# Tuning a minibinder against a PadR family regulator

The starting design was a 63-residue helical minibinder, and its target was a PadR family transcriptional regulator from Capsulimonas.

Target sequence: MRRELPSGDLPALVLAVLSKGPSYGYAIAREVEALSDQALHMREGSLYPALRVLEQDGLIIGQWAPQTKGADRKVYTLTEAGRKEMVRRTQELRDYATVIHTVLGRIGDAQTA

Starting binder: GLTIEEAEKMSVIELYKAGMELIEDEETRFDIFFIAKQFPIGKEEEVKRQLLKYLKEYLEENQ

The binder sat mainly on its third helix. At one end, Glu26 and Glu27 formed salt bridges with the target's Arg30 and Arg73, respectively, and Asp31 also paired with Arg73. In the middle, Phe30, Phe33 and Phe34 covered the target's helical surface around Gly25 and Tyr48. Farther along, Ile35 and Gln38 met the target's Trp64, while the binder's fourth helix ran beside the target's Lys69 to Asp72 stretch.

All structures and binding changes here were predicted by computation, and none was checked by measurement. Each round mutated the best design so far, called the parent sequence, and was compared with it.

## 1. Glu27→Met

On a quick pass, Glu27→Met seemed to hurt predicted binding. In binder helix 3, the glutamate had rested against the target's Tyr26, hydrogen-bonded to Tyr24 and paired with Arg73. Methionine is similarly long but uncharged, and the mutant could not be placed reliably on the target. Losing the polar interactions was the likely cost.

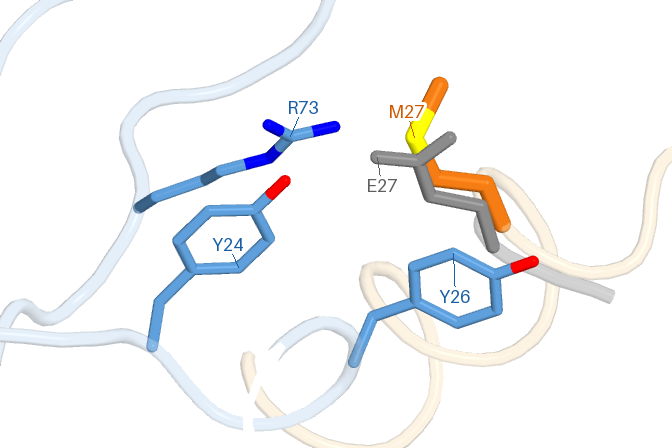
Glu27→Met beside target Tyr24, Tyr26 and Arg73, with the old side chain gray, the new one orange and target residues blue. Dashes in these pictures mark polar contacts in a single prediction; the description keeps to bonds found in a majority of the models.

## 2. Ile35→Trp

Ile35→Trp, within the binding region of helix 3, was predicted to disfavor binding. Isoleucine had fitted against the target's Trp64 and Ala71, whereas the mutant had no dependable binding mode. A rigid indole may have been too bulky for that space.

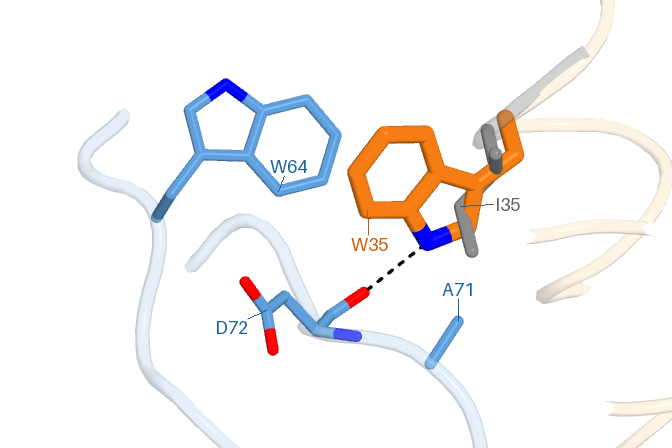
Ile35→Trp with target Trp64, Ala71 and Asp72.

## 3. Phe30→Leu and Phe33→Leu

Relative to the parent sequence, Phe30→Leu with Phe33→Leu greatly weakened the modelled association. Phe30 had covered the target's Gly25, Tyr26, Ala29, Arg43 and Glu44, while Phe33 lay over Glu44, Gly45 and Tyr48. No convincing complex remained. Glycines leave backbone exposed for a flat ring to lie on, and branched leucine probably covered it poorly, though the two mutations could not be judged separately.

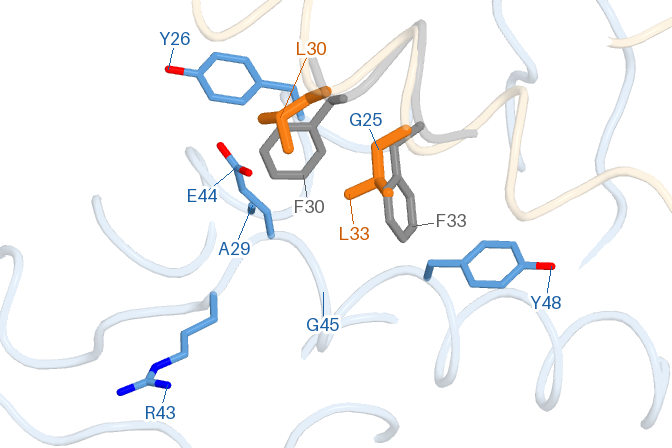
Phe30→Leu and Phe33→Leu with target Gly25, Tyr26, Ala29, Arg43, Glu44, Gly45 and Tyr48.

## 4. Glu27→Gln and Phe30→Gln

At first look, Glu27→Gln with Phe30→Gln seemed to hurt computed binding badly, and the binder's placement became uncertain. The first mutation kept glutamate's shape but removed the charge facing the target's Arg73. The second put a polar amide where a ring had covered the target's Gly25 and Ala29. Either could have been responsible.

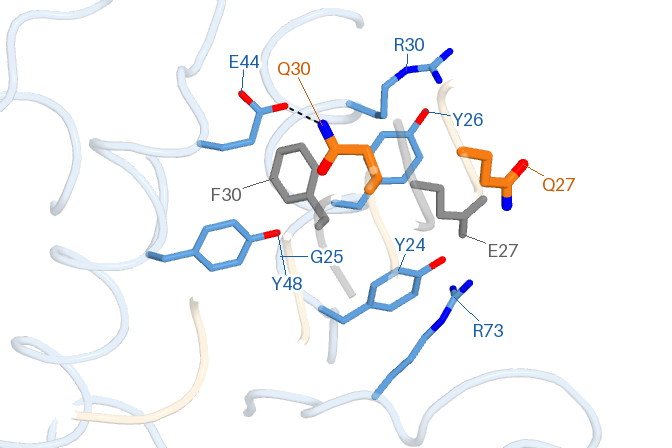
Glu27→Gln and Phe30→Gln near target Tyr24, Gly25, Tyr26, Glu44 and Arg73.

## 5. Glu27→Leu

Glu27→Leu, in the binding region, strongly disfavored binding in the prediction. The model again found no trustworthy arrangement. Like methionine, leucine could neither pair with the target's Arg73 nor hydrogen-bond to Tyr24. Together, these single mutations suggested that hydrophobic contact with the target's Tyr26 was no substitute for a carboxylate.

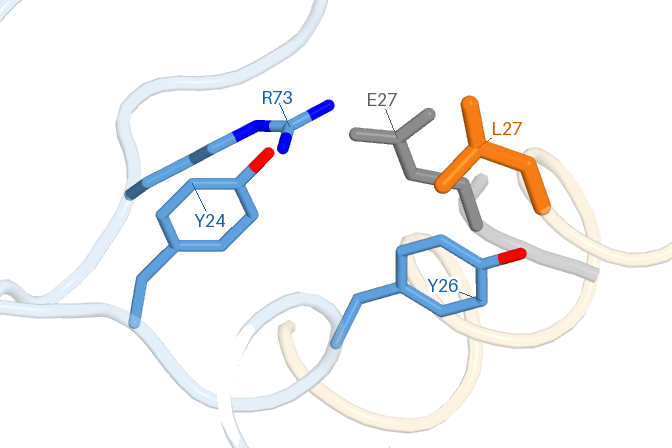
Glu27→Leu with target Tyr24, Tyr26 and Arg73.

## 6. Glu27→Thr and Glu57→Gln

Compared with the parent sequence, Glu27→Thr with Glu57→Gln sharply weakened the predicted association, leaving no well-defined complex. Threonine is short and neutral, so it could not keep the salt bridge to the target's Arg73. In binder helix 4, Glu57 had hydrogen-bonded to the backbone of target Gly70, which glutamine could in principle still do. Earlier rounds made position 27 the likelier cause.

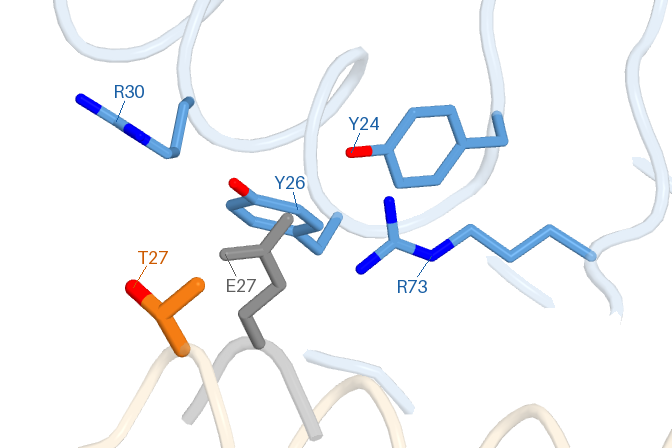
Glu27→Thr with target Tyr24, Tyr26, Arg30 and Arg73.

## 7. Gln38→Asp

A quick pass on Gln38→Asp suggested that it helped predicted binding. At the end of binder helix 3, glutamine had only leaned on the target's Trp64. Aspartate kept that contact, hydrogen-bonded to Tyr48 and formed a salt bridge with Lys74. The short acid apparently made use of polar partners that the amide had left unengaged.

Elsewhere, the binder's Lys37 gained a backbone hydrogen bond with target Tyr48. The binder's Gln50 and Tyr54 engaged target Ala71, while its Glu57 let go of target Gly70. Asp38 was carried forward.

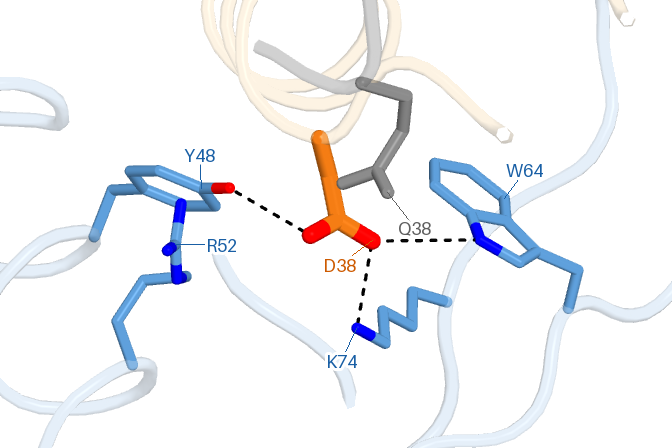
Gln38→Asp with target Tyr48, Arg52, Trp64 and Lys74.

## 8. Glu27→Leu and Phe34→Glu

Within the binding helix, Glu27→Leu with Phe34→Glu was computed to disfavor binding heavily, and no reliable placement emerged. Phe34 had sat among the target's Gly25, Tyr48, Leu51 and Tyr76, a largely nonpolar setting where a charge should be costly. However, Leu27 had already been very damaging alone, so this round said little about position 34.

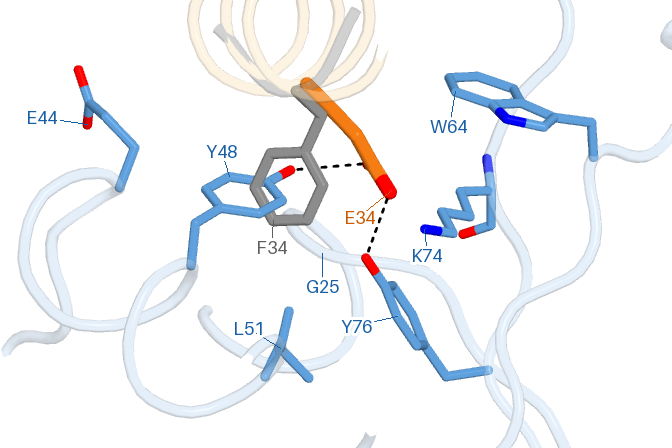
Phe34→Glu with target Gly25, Tyr48, Leu51 and Tyr76.

## 9. Ile35→Met and Tyr54→Met

Relative to the parent sequence, Ile35→Met with Tyr54→Met strengthened the predicted association. Met35 kept isoleucine's contact with the target's Trp64 and also reached Asp72. In binder helix 4, Met54 stayed against the target's Gly70 and Ala71 but gave up tyrosine's hydrogen bonds to Gln67 and the Ala71 backbone. The binder's Glu57 regained its bond to target Gly70.

Flexible methionines may have fitted this edge of the target more easily, but neither could be credited alone. Both entered the parent sequence.

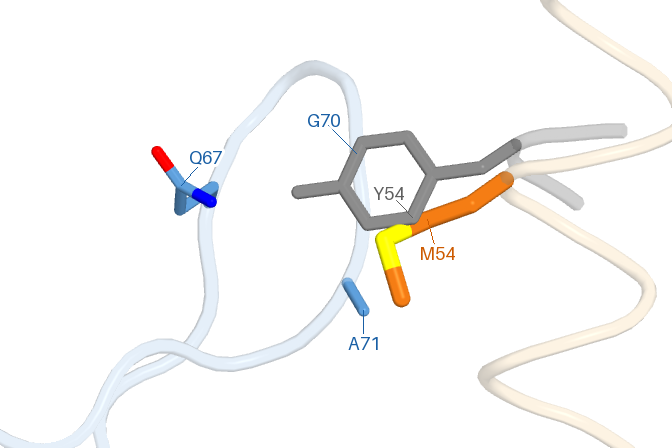
Tyr54→Met with target Gln67, Gly70 and Ala71.

## 10. Phe39→Tyr and Glu44→Asp

On a quick pass, Phe39→Tyr with Glu44→Asp seemed about neutral for predicted binding. In the loop after binder helix 3, phenylalanine had made no lasting contact. Tyrosine lay against the target's Trp64 and Asp72 and hydrogen-bonded to the latter. The binder's position 44, in helix 4, did not engage the target in either form, while its Arg29 gained a salt bridge to the target's own Glu44. Why the added contacts brought no clear gain was not evident, and neither mutation was kept.

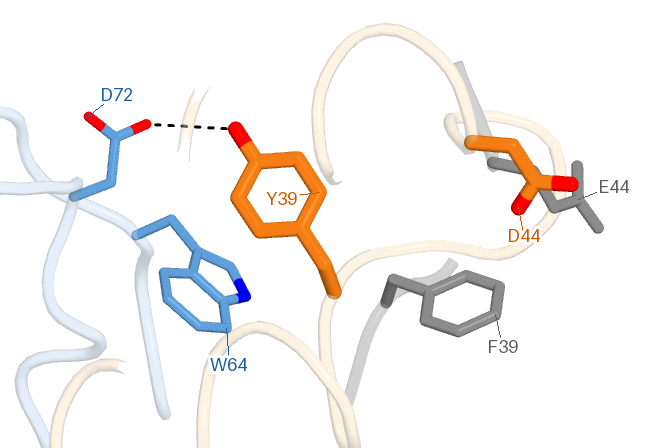
Phe39→Tyr and Glu44→Asp in the binder, with target Trp64 and Asp72.

## 11. Met20→Asn

Met20→Asn, at the margin of the binding region, was predicted to disfavor binding. This helix 2 methionine had only grazed the target's Glu44. Asparagine made no stable contact, and the binder's Lys53 slipped off target Gly70. Such small changes hardly explained the result, although asparagine is a poor helix former and may have unsettled the binder itself.

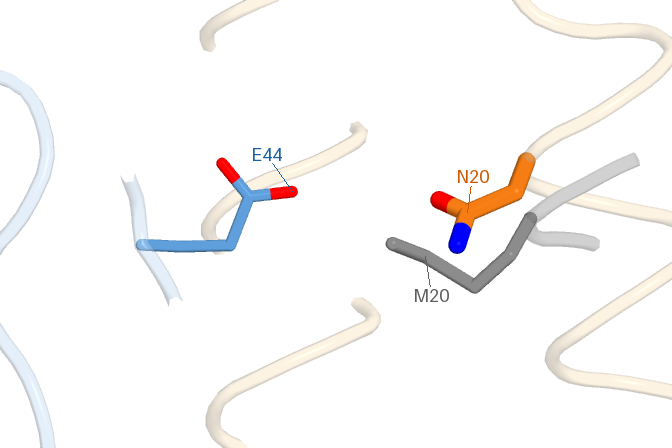
Met20→Asn with target Glu44.

## 12. Met35→Ile, Phe39→Tyr and Val47→Ala

Against the parent sequence, Met35→Ile, Phe39→Tyr and Val47→Ala together strengthened the modelled association. Restored to isoleucine, position 35 touched the target's Trp64 but no longer Asp72. Tyr39 again met both and hydrogen-bonded to Asp72. Position 47, in binder helix 4, made no steady contact before or after, so any effect there was probably indirect.

The binder's Arg29 paired with target Glu44, and its Asp31 reached target Ala71. Its Asp38 traded packing against target Trp64 for a backbone hydrogen bond. Meanwhile, binder Glu26 lost target Tyr26, and binder Glu27 lost its bond to target Tyr24.

Since Tyr39 had brought no net gain in round 10, the combination may have mattered. All three mutations were carried forward.

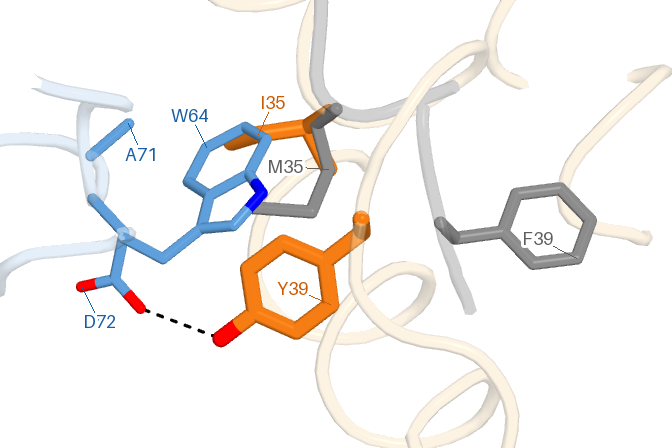
Met35→Ile and Phe39→Tyr with target Trp64, Ala71 and Asp72.

## 13. Glu26→Trp, Glu27→Tyr and Phe34→Leu

At first pass, Glu26→Trp, Glu27→Tyr and Phe34→Leu seemed to hurt predicted binding severely. Trp26 gave up the salt bridge to the target's Arg30 and a hydrogen bond to His41, touching Ala29 and Glu44 instead. Tyr27 exchanged its pairing with target Arg73 for a hydrogen bond to Glu33. Leu34 met the target's Tyr48 and Trp64 but missed Gly25, Leu51 and Tyr76.

The whole binder shifted, with its Phe30 sliding from the target's Tyr26 and Ala29 toward Leu47, Tyr48 and Leu51. The new hydrophobic contacts apparently could not make up for the lost anchors.

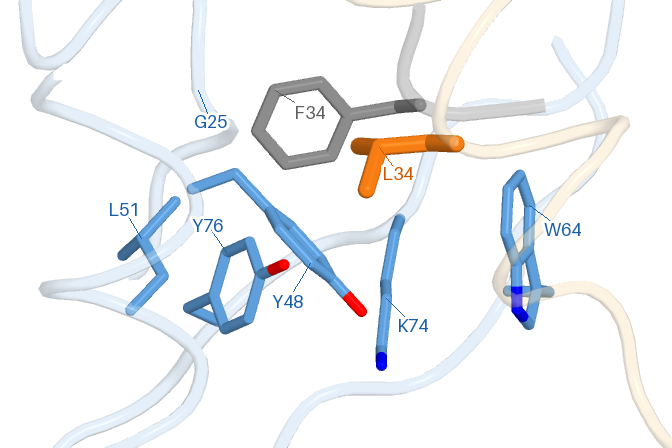
Phe34→Leu with target Gly25, Tyr48, Leu51, Trp64 and Tyr76.

## 14. Met20→Phe and Tyr39→His

Met20→Phe with Tyr39→His, flanking the binding helix, strongly disfavored binding in the model. Phe20 retained methionine's contact with the target's Glu44, but His39 held neither Trp64 nor Asp72. The binder's Pro40, Arg29 and Asp31 also lost target Trp64, Glu44 and Ala71, respectively. Histidine may have been too short to stand in for tyrosine, though Phe20 could have shared the blame.

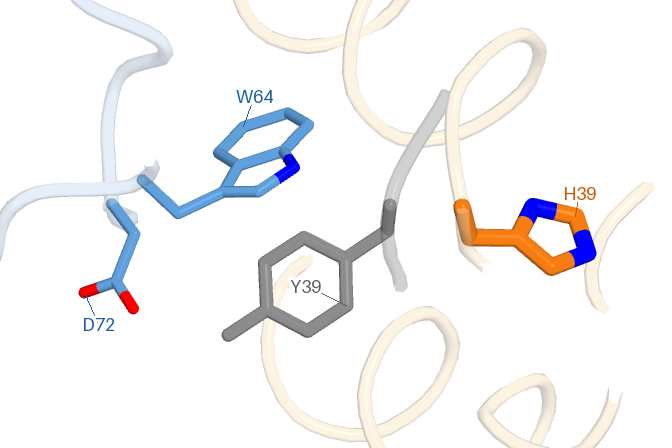
Tyr39→His with target Trp64 and Asp72.

## 15. Asp38→Glu and Tyr39→Leu

Relative to the parent sequence, Asp38→Glu with Tyr39→Leu greatly weakened the computed association. Glu38 still bonded to the target's Tyr48 and Lys74 but lost the backbone hydrogen bond with Trp64. Leu39 touched target Trp64 and lost Asp72. The binder's Met20 and Arg29 also came off target Glu44. The longer acid, the missing hydroxyl or both may have altered how the helix sat.

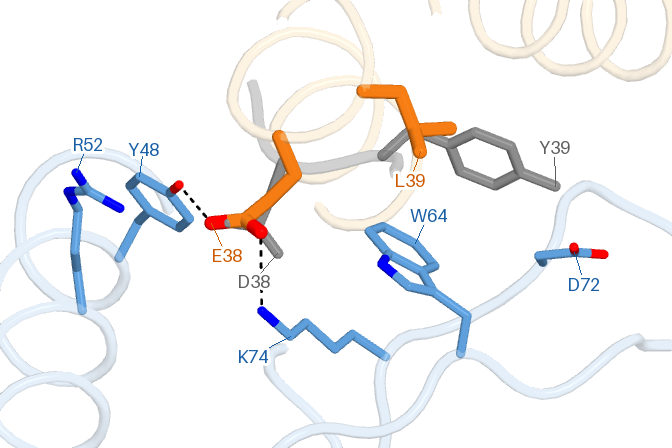
Asp38→Glu and Tyr39→Leu with target Tyr48, Trp64, Asp72 and Lys74.

## 16. Phe34→Tyr

A quick pass on Phe34→Tyr suggested that it hurt predicted binding a great deal. Like leucine earlier, tyrosine contacted the target's Tyr48 and Trp64 and lost Gly25, Leu51 and Tyr76. The binder's Met20 and Arg29 released target Glu44, and its Asp31 left target Ala71. This single mutation implied a snug, nonpolar pocket that suited phenylalanine but could not take an added hydroxyl.

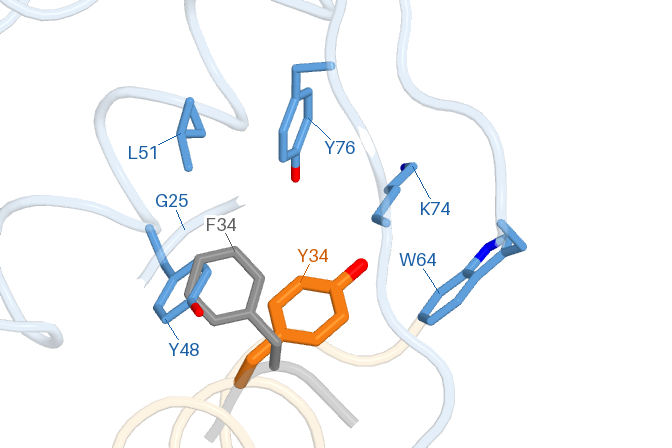
Phe34→Tyr with target Gly25, Tyr48, Leu51, Trp64 and Tyr76.

## 17. Tyr39→Phe

Tyr39→Phe, in the loop bordering the binding helix, was predicted to disfavor binding. Removing only the hydroxyl cost the hydrogen bond to the target's Asp72, and the ring also stopped resting on Trp64 and Asp72. That bond probably held the ring in place. Tyrosine therefore contributed in this parent sequence, even though it had shown no net benefit alongside binder Asp44.

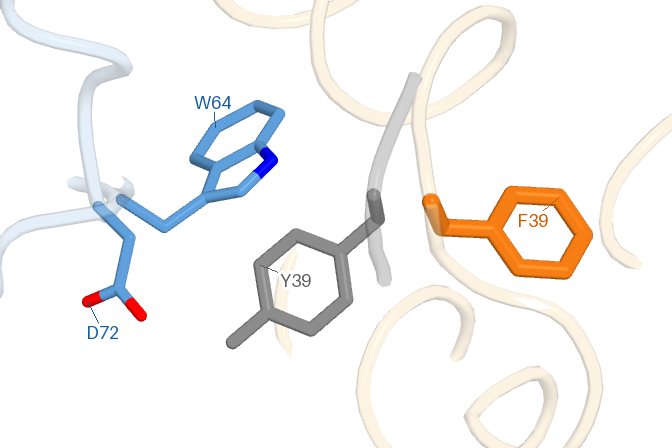
Tyr39→Phe with target Trp64 and Asp72.

## 18. Phe30→Ala and Asp38→Gln

Compared with the parent sequence, Phe30→Ala with Asp38→Gln drastically weakened the predicted association, and the binder had no credible position. Alanine could not cover the target surface around Gly25, Tyr26 and Ala29. Glutamine undid the round 7 improvement by removing the charge facing target Lys74. Since the starting design had docked with Gln38, losing the ring was plausibly the larger problem.

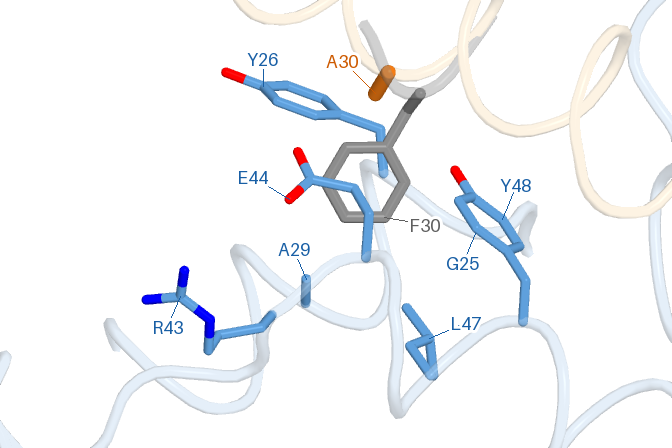
Phe30→Ala with target Gly25, Tyr26, Ala29, Arg43 and Glu44.

## 19. Glu27→Asp, Phe30→Tyr and Pro40→Lys

On a quick pass, Glu27→Asp, Phe30→Tyr and Pro40→Lys seemed very harmful to predicted binding. Asp27 kept the salt bridge to the target's Arg73 but no longer lay against that side chain. Tyr30 retained most of the ring's contacts, lost target Arg43 and hydrogen-bonded to the backbone of Met42 and Glu44. In the binder's loop, Lys40 lost proline's contact with target Trp64.

The binder's Met20 and Arg29 again left target Glu44. Keeping the charge and the ring was not enough, but the contacts did not single out a cause.

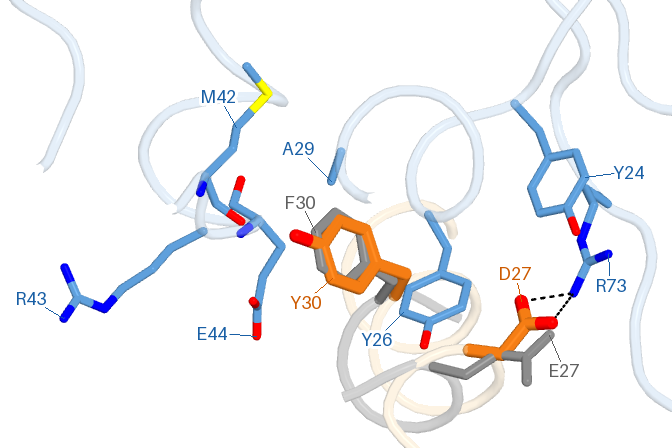
Glu27→Asp and Phe30→Tyr with target Tyr26, Ala29, Met42, Arg43, Glu44 and Arg73.

## The resulting design and what the target wants

The best design came from round 12 and differed from the start by Gln38→Asp, Phe39→Tyr, Val47→Ala and Tyr54→Met. It was predicted to bind far better than the start, with a confidently modelled interface.

Final binder: GLTIEEAEKMSVIELYKAGMELIEDEETRFDIFFIAKDYPIGKEEEAKRQLLKMLKEYLEENQ

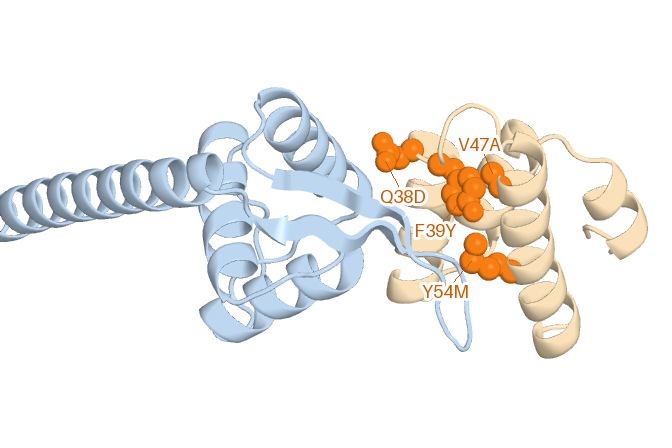
The whole final complex, with the target pale blue, the binder pale orange and side chains that differ from the start as orange spheres.

The predictions favored a helix with phenylalanines at binder positions 30, 33 and 34, covering the target's Gly25, Ala29, Gly45, Tyr48 and Leu51. The evidence was cleanest at 34, where even tyrosine was costly. Positions 30 and 33 were changed only in combinations.

Acids were favored on either side of that core: Glu27 for the target's Arg73, and Asp38 for its Lys74 and Tyr48. The binder's Glu26, Arg29 and Asp31 supplied further salt bridges. Around the target's Trp64, Ala71 and Asp72, the predictions preferred a moderate hydrophobe at binder position 35 and tyrosine at 39, with Pro40 and Gln50 making neighboring contacts. Met54 and Ala47 arrived in improving combinations but were never isolated.

The models argued against uncharged residues at binder position 27, tryptophan at 35, asparagine at 20, removing the hydroxyl at 39 and replacing the central phenylalanines. The gains came from the far end of helix 3, the following loop and helix 4, with the aromatic core left intact.